# Fitting a nanobody to a bacterial J domain

An arginine on one helix of this target meets four residues of the starting nanobody at once, offering them its long side chain to lean on and its backbone for hydrogen bonds. The target is a J domain-containing protein from Bacteria candidate phyla, and the sequence may be just one domain of it.

Target: MDHFEVFGLPRRLGIDAAELQRAFYELSRRSHPDFHQAAPPERQAEILEASARLNAAYRVLRDPIARVEYLVRLEEGRDTKEGATVKPKAPPELL

Starting nanobody: DVQLVESGGGLVQPGGSLRLSCAASESISNMFFIAWYRQGPGEQRELVAVIFFGGITSYADSVKGRFTISRDNAKNMVYLLMSNLRPEDTAVYYCNRGINSPWGQGTQVTVSS

The two are predicted to dock like this:
């Protein structure tokens, strides 16, 4: 699951920053651990993972430069580690 | 684009129940989230329920305890079970999965005596 898929976006540079921010805040509220403290431990782990993926995706996609660098990495490989800027000689799955 | 088609709305009395369906044109198993939204007359569209990957759910306070969102990955279906319906739940209901996902026609729910 890449960062564009987290927000249901096509892999393109054109993103409406205001819409991205509104989506992030709404989804962040719904996945915030403070609102799931009564859930069983396995559910809390799922909430933390969802929150982490959402935050990582927003951090990259909100910044036009980071977004370009990320998109280049996706086009060069099939599996890209979050936030990594790499120039691989081998497919990402071997790293 | 993934197409999401809503169905199952209707006219119901206060205290009644309905189950809405959302049929996806593609696999939903790897979608980060799918959510139900509603828009009442003259109102802005609001999120009422969300199901994230892994199956965790969250609800707006106004529907918590009355609405249940669920998914069936094998059938590419998402459901919203609505119980103890109130007149203020009257709205067009939509399902959606992202910023650039097109909105469907929605399904009308009318709660009136």
């Amino acid at each position: 699951m890449d960062h564009f898929e987290v927000f249901g976006l096509p892999r393109r540079l054109g993103i409406d920053a205001a819409e991205l921010q509104r989506a992030f805040y709404e989804l962040s509220r719904r996945s915030h651990p403070d609102f799931h403290q009564a859930a069983p431990p396995e559910r809390q782990a799922e909430i933390l993972e969802a929150s982490a993926r959402l935050n990582a995706a927003y951090r990259v996609l909100r910044d036009p430069i980071a977004r370009v660098e990320y998109l280049v990495r996706l086009e060069e490989g099939r599996d890209t580690k979050e936030g990594a800027t790499v120039k691989p000689k081998a497919p990402p799955e071997l790293l | 684009d993934v197409q999401l088609v809503e169905s199952g709305g209707g006219l119901v009395q206060p205290g009644g129940s309905l189950r809405l369906s959302c049929a996806a044109s593609e696999s939903i198993s790897n979608m980060f989230f799918i959510a139900w939204y509603r828009q009442g007359p003259g109102e802005q569209r609001e999120l009422v329920a969300v199901i994230f990957f892994g199956g965790i759910t969250s609800y707006a306070d106004s529907v918590k305890g009355r609405f249940t969102i669920s998914r069936d990955n094998a059938k590419n279906m998402v459901y919203l079970l609505m119980s103890n319906l109130r007149p203020e739940d009257t709205a067009v209901y939509y399902c959606n999965r992202g910023i650039n996902s097109p909105w469907g026609q929605g399904t009308q729910v009318t709660v009136s005596s």

Numbering runs sequentially along each chain and follows no antibody scheme. The arginine is target R30, met by the nanobody's framework L47 and CDR2 residues V50, F52 and S58, with Y59 adding a backbone hydrogen bond. CDR1 lies against the target's N-terminus and nearby helices, while CDR3 reaches the stretch around target F7.

Every structure and binding effect here comes from computation, with no experiment behind it. Each mutant is built on and compared with the baseline, the best design so far. Swapped residues always belong to the nanobody.

## N30->Y + F33->N

In CDR1, N30 grazes target M1 and E5, and F33 rests on target L27. The mutant is predicted to bind far worse, with no reliable pose. A small polar asparagine may be a poor partner for leucine, though the bulkier tyrosine could also be responsible.

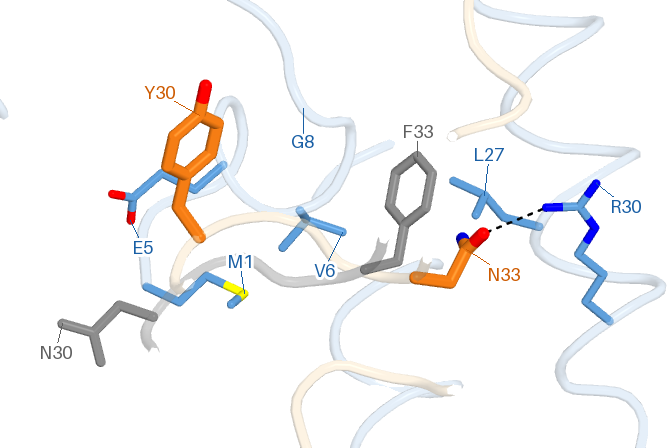
F33->N + N30->Y near target M1, E5, L27 and R30, with old side chains gray, new ones orange and target residues blue. Only one of the repeated predictions is pictured each time, with dashes for its possible hydrogen bonds; only those that persist from model to model count as bonds in the text.

## S58->A + G98->P

S58 in CDR2 hydrogen-bonds to the backbone of target R30, while G98 in CDR3 skims target F7 and G8. This pair is predicted to be very harmful, and no dependable complex emerges. Alanine lacks the hydroxyl and proline restricts the loop's backbone, so either could matter.

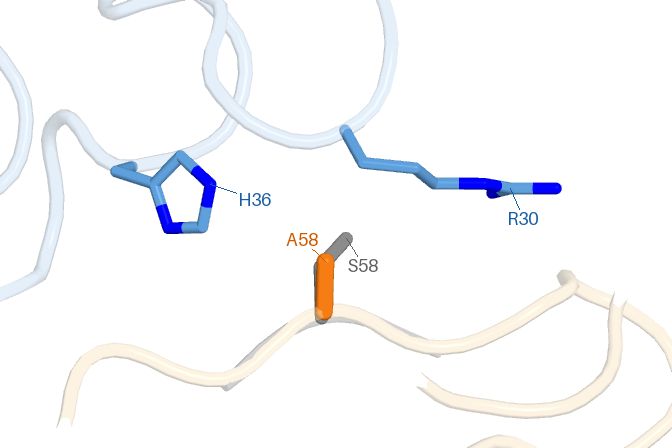
S58->A, laid onto the baseline pose, beside target R30 and H36.

## M31->F + F33->Y

M31 in CDR1 only brushes target M1 and E5, and F33 sits against target L27. The swaps are predicted to be harmless, leaving binding about level, and the baseline stays. Y33 keeps a ring on L27, and F31 remains peripheral. Losing the salt bridge from nanobody R97 to target E5 brings no evident net cost.

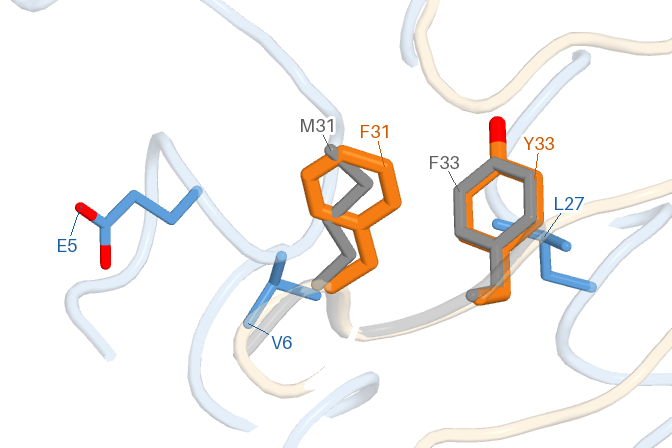
F33->Y + M31->F with target E5, V6 and L27.

## F52->H + T57->D

In CDR2, F52 covers target L27, R30 and S31, and T57 lightly meets target H36. The changes are predicted to diminish binding sharply, leaving the pose uncertain. Histidine may be too polar to replace that ring, although the added charge at 57 is another suspect.

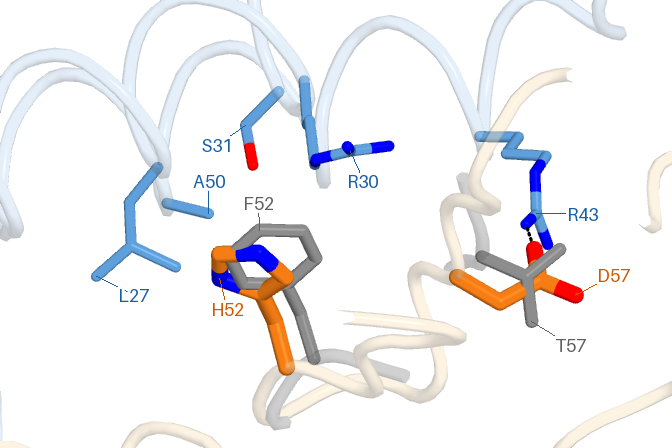
F52->H + T57->D near target L27, R30 and S31.

## I56->H + I99->K

I56 in CDR2 leans on target E46 and I47. I99 in CDR3 nestles among target F7, L9, E19, L20 and A23, with a backbone hydrogen bond to F7. Predicted binding is far worse, and the nanobody finds no convincing placement. Both swaps make greasy contacts polar, and burying lysine among leucines would plausibly be costly.

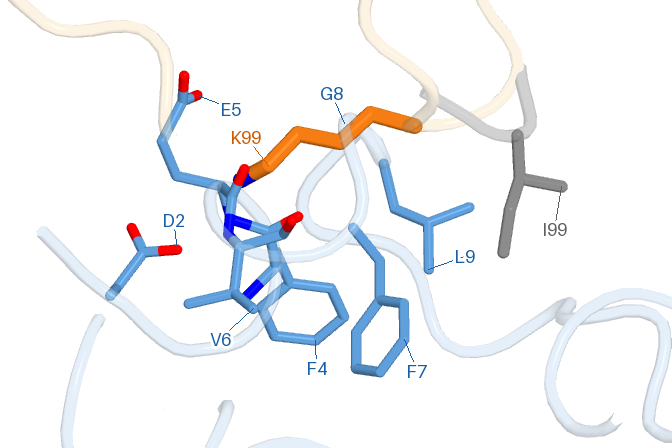
I99->K, laid onto the baseline pose, near target V6, F7, G8 and L9.

## F33->Y + I56->W

F33 contacts target L27, and I56 contacts target E46 and I47. Together the swaps are predicted to boost binding, and this mutant becomes the baseline.

Y33 stays on L27, while W56 spreads across target R30, S31, H36, R43, I47 and A50. Nanobody G54 gains a backbone hydrogen bond to R43, though S58's hydrogen bond and R97's salt bridge drop out. The broad indole probably supplies the gain by bridging two helices, but it is not tested alone.

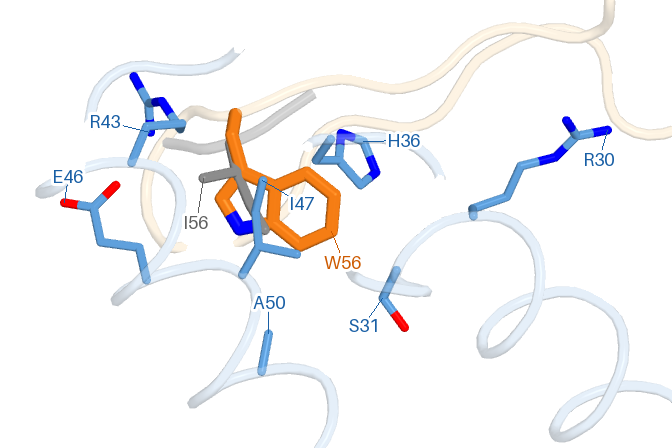
I56->W among target R30, S31, H36, R43, I47 and A50.

## G55->F + I99->L

G55 in CDR2 just reaches target R43, and I99 fills the patch around target L9 and L20. The mutant is predicted to bind worse. F55 finds no lasting partner, and G54's bond to R43 disappears. L99 keeps its backbone bond but stops packing against target F7 and A23. The CDR2 turn may need glycine, or leucine may fit less snugly.

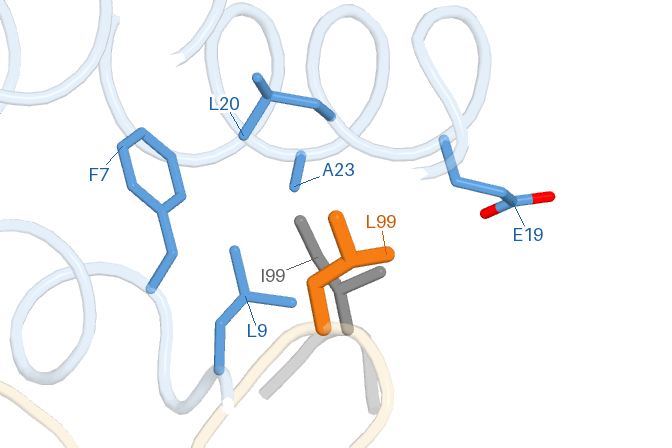
I99->L with target F7, L9, E19, L20 and A23.

## M31->F + N100->G

M31 grazes target M1, while N100 in CDR3 lies against target L9 and P10. This combination is predicted to be very helpful, and both swaps carry forward.

G100 forms a backbone-to-backbone hydrogen bond with target G8, next to I99's bond with F7, although I99 loses some packing. F31 still only grazes M1. The likelier explanation is therefore glycine's flexibility, which could let the two main chains pair up.

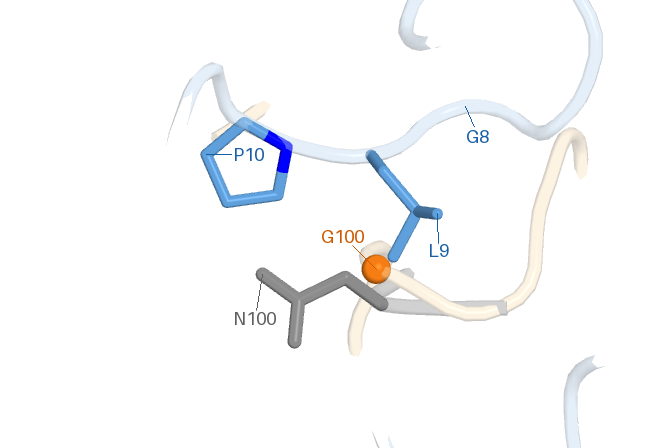
N100->G beside target G8, L9 and P10.

## F52->Q + W56->F

F52 lies on target L27 and R30, and W56 spans the surface from target R30 to A50. The pair is predicted to diminish binding greatly, with no trustworthy pose. One ring vanishes and the other shrinks, which probably leaves too little nonpolar surface on CDR2.

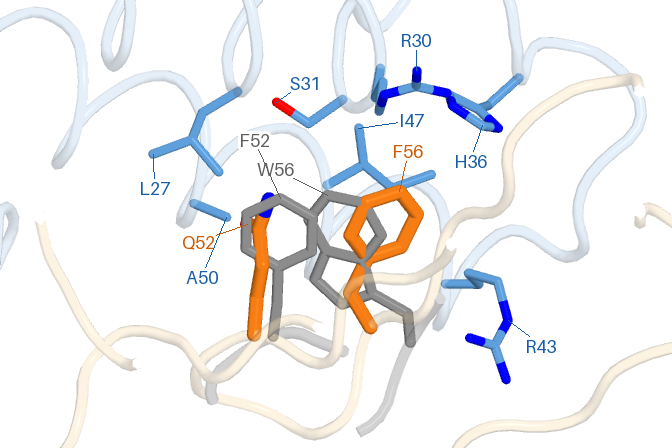
W56->F + F52->Q near target L27, R30, H36 and I47.

## F32->I + S101->H

F32 in CDR1 sits among target M1, V6, A50 and R53, whereas S101 in CDR3 skims target G8. The mutant is predicted to bind much worse and has no settled pose. Isoleucine is hydrophobic but may lack the ring's reach, and histidine could crowd CDR3.

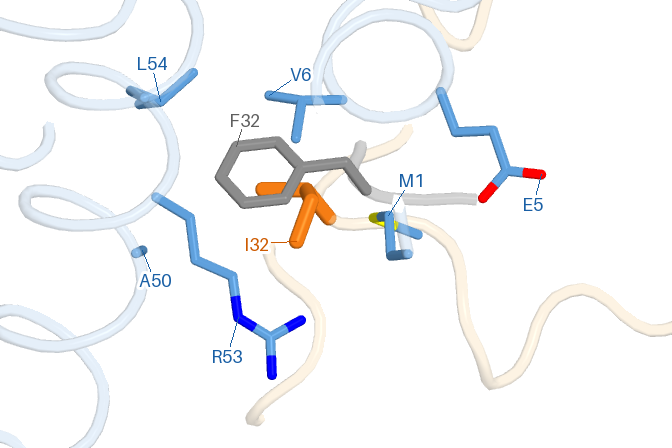
F32->I among target M1, V6, A50 and R53.

## V50->I + S58->W

Both V50 and S58 press against target R30. Enlarging them is predicted to be harmful. The new side chains still meet R30, but nanobody F52 loses its contact with it and Y59 loses its hydrogen bond. Extra bulk seems to displace the arginine's other partners.

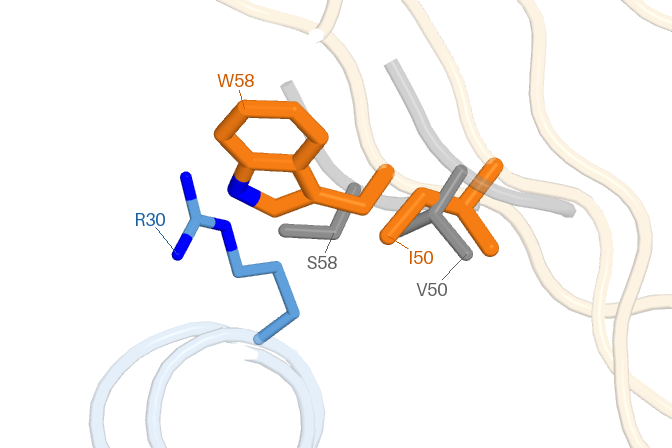
S58->W + V50->I around target R30.

## G98->V + S101->Q

G98 brushes target F7 and G8, and S101 brushes G8. These swaps are predicted to diminish binding severely. V98 now packs against G8, Q101 grazes target P10, and I99 regains packing, yet both CDR3 backbone bonds to F7 and G8 are gone. Main-chain pairing apparently matters more here than added side-chain contact.

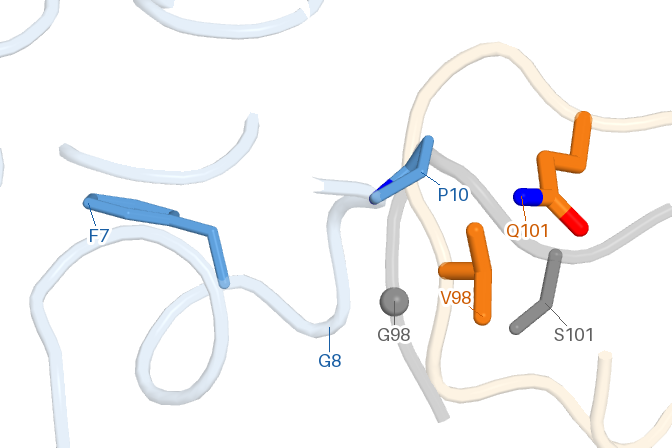
G98->V + S101->Q near target F7, G8 and P10.

## I34->T + F53->I

I34 in CDR1 has no stable target contact, and F53 in CDR2 rests on target M1. The mutant is predicted to bind better and takes over as the baseline.

T34 stays off the target, and I53 only skims M1. Framework R45 gains a backbone hydrogen bond to target R22, while W56 leaves R30. The swapped residues' contacts don't explain the gain, which may reflect a small shift in pose.

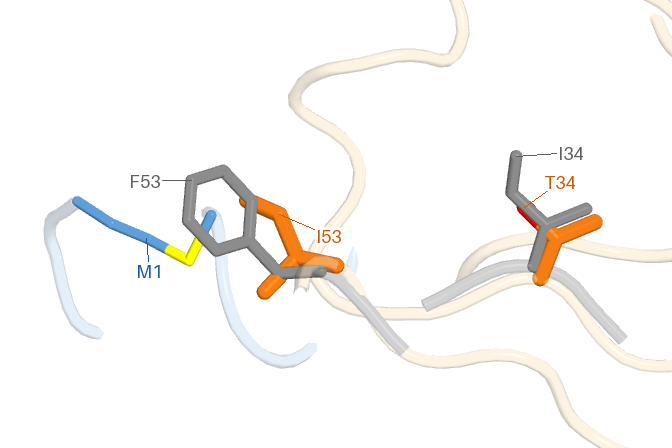
F53->I + I34->T, shown with target M1.

## I53->H + R97->Y

I53 grazes target M1, and R97 in CDR3 lies loosely near target E5, G8 and L9. The pair is predicted to be very harmful. H53 remains marginal and Y97 settles against G8, while S58's bond to R30, present again in the baseline, is lost. Removing a positive charge near E5 may contribute, but the contacts give no clear cause.

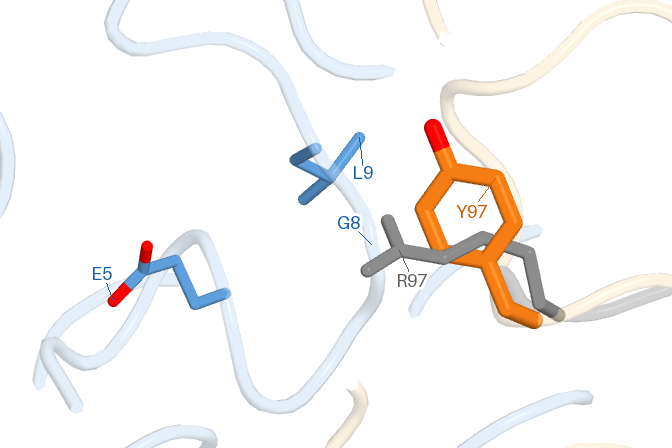
R97->Y near target E5, G8 and L9.

## F32->I + V50->P

F32 touches target M1, V6, A50 and R53, and V50 supports target R30. Binding is predicted to be far worse, with no credible pose. Both mutants containing I32 end this way, which suggests the ring matters, though proline could also distort the strand at 50.

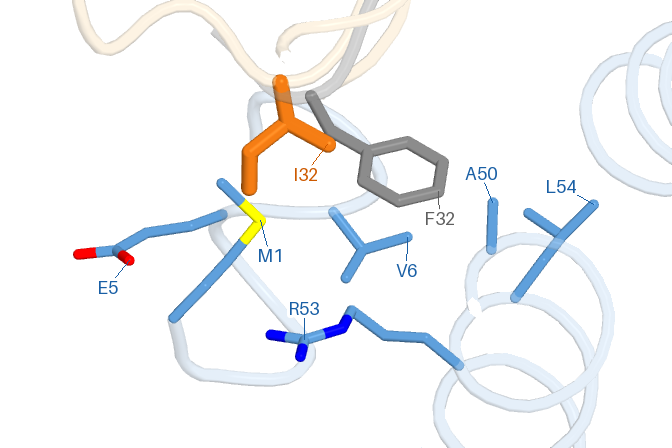
F32->I, laid onto the baseline pose, among target M1, V6, A50 and R53.

## N30->S + F32->Y

Nanobody N30 skims target M1, while F32 occupies its niche between target V6 and A50. The swaps are predicted to diminish binding. S30 stays peripheral, and Y32 keeps M1, V6 and R53 but trades packing on A50 for a hydrogen bond to its backbone. That bond may not repay the cost of burying a hydroxyl.

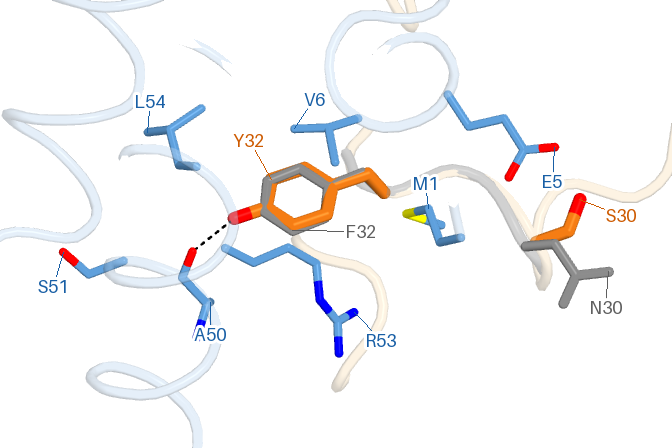
F32->Y + N30->S with target M1, V6, A50 and R53.

## F32->G + I99->D

F32 fills the space by target V6 and A50, and I99 packs against target L9, E19 and L20. This mutant is predicted to bind far worse, and its placement is unresolved. Glycine presumably leaves a cavity, while aspartate would bring a negative charge up to leucines and a glutamate.

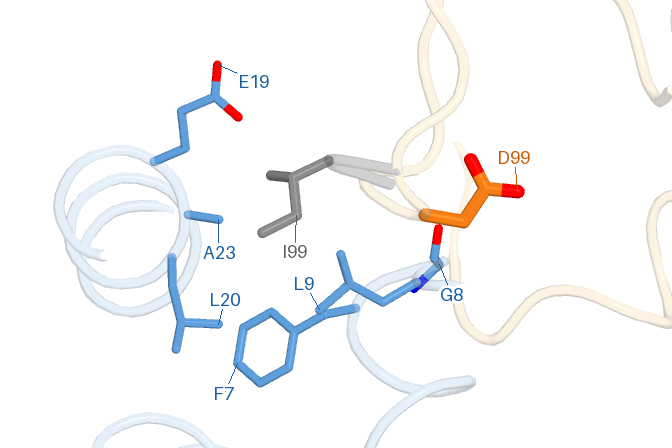
I99->D, laid onto the baseline pose, near target L9, E19 and L20.

## S58->N + I99->L

S58 bonds to the backbone of target R30, and I99 sits against target L9, E19 and L20. The changes are predicted to be harmful. N58 adds a second hydrogen bond to R30 and reaches target H36, and L99 adds target A23, but R45's bond to R22 disappears. More local contact is evidently no guarantee. Both L99 mutants fall behind, hinting that isoleucine's shape suits this spot.

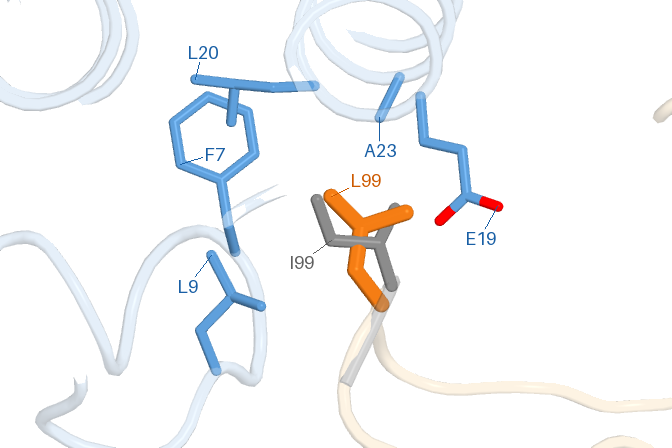
I99->L among target F7, L9, E19, L20 and A23.

## What this target wants

The best design carries M31->F + F33->Y + I34->T + F53->I + I56->W + N100->G. It is predicted to bind far better than the start, with a confidently modelled interface.

Final nanobody: DVQLVESGGGLVQPGGSLRLSCAASESISNFFYTAWYRQGPGEQRELVAVIFIGGWTSYADSVKGRFTISRDNAKNMVYLLMSNLRPEDTAVYYCNRGIGSPWGQGTQVTVSS

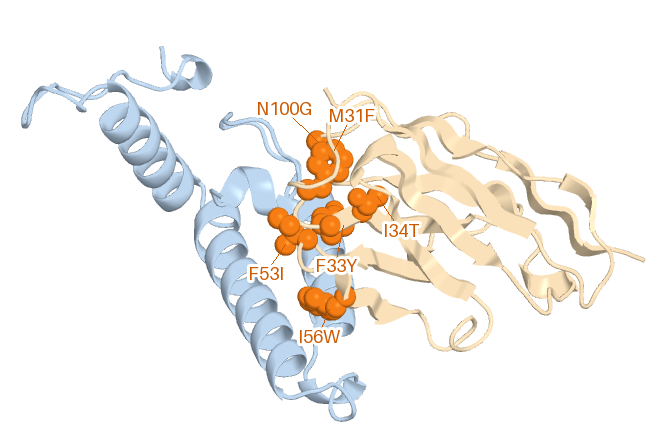
The final complex, with the target pale blue, the nanobody pale orange and side chains that differ from the start as orange spheres.

Because the swaps come in pairs, preferences at single positions are inferences. The predictions favor aromatic side chains on the helices: phenylalanine at nanobody position 32 by target V6 and A50, phenylalanine or tyrosine at 33 on target L27, phenylalanine at 52 across target L27 and R30, and tryptophan at 56 between target S31 and I47. Around target R30, they favor compact V50 and S58, leaving room for L47 and for Y59's backbone bond.

In CDR3, they favor isoleucine at 99 against target L9 and L20, flanked by glycines, so that the main chain can pair with target F7 and G8. They argue against charge at 99, smaller or more polar residues at 32 and 52, crowding around target R30, and added bulk or rigidity that could disturb the CDR3 backbone bonds.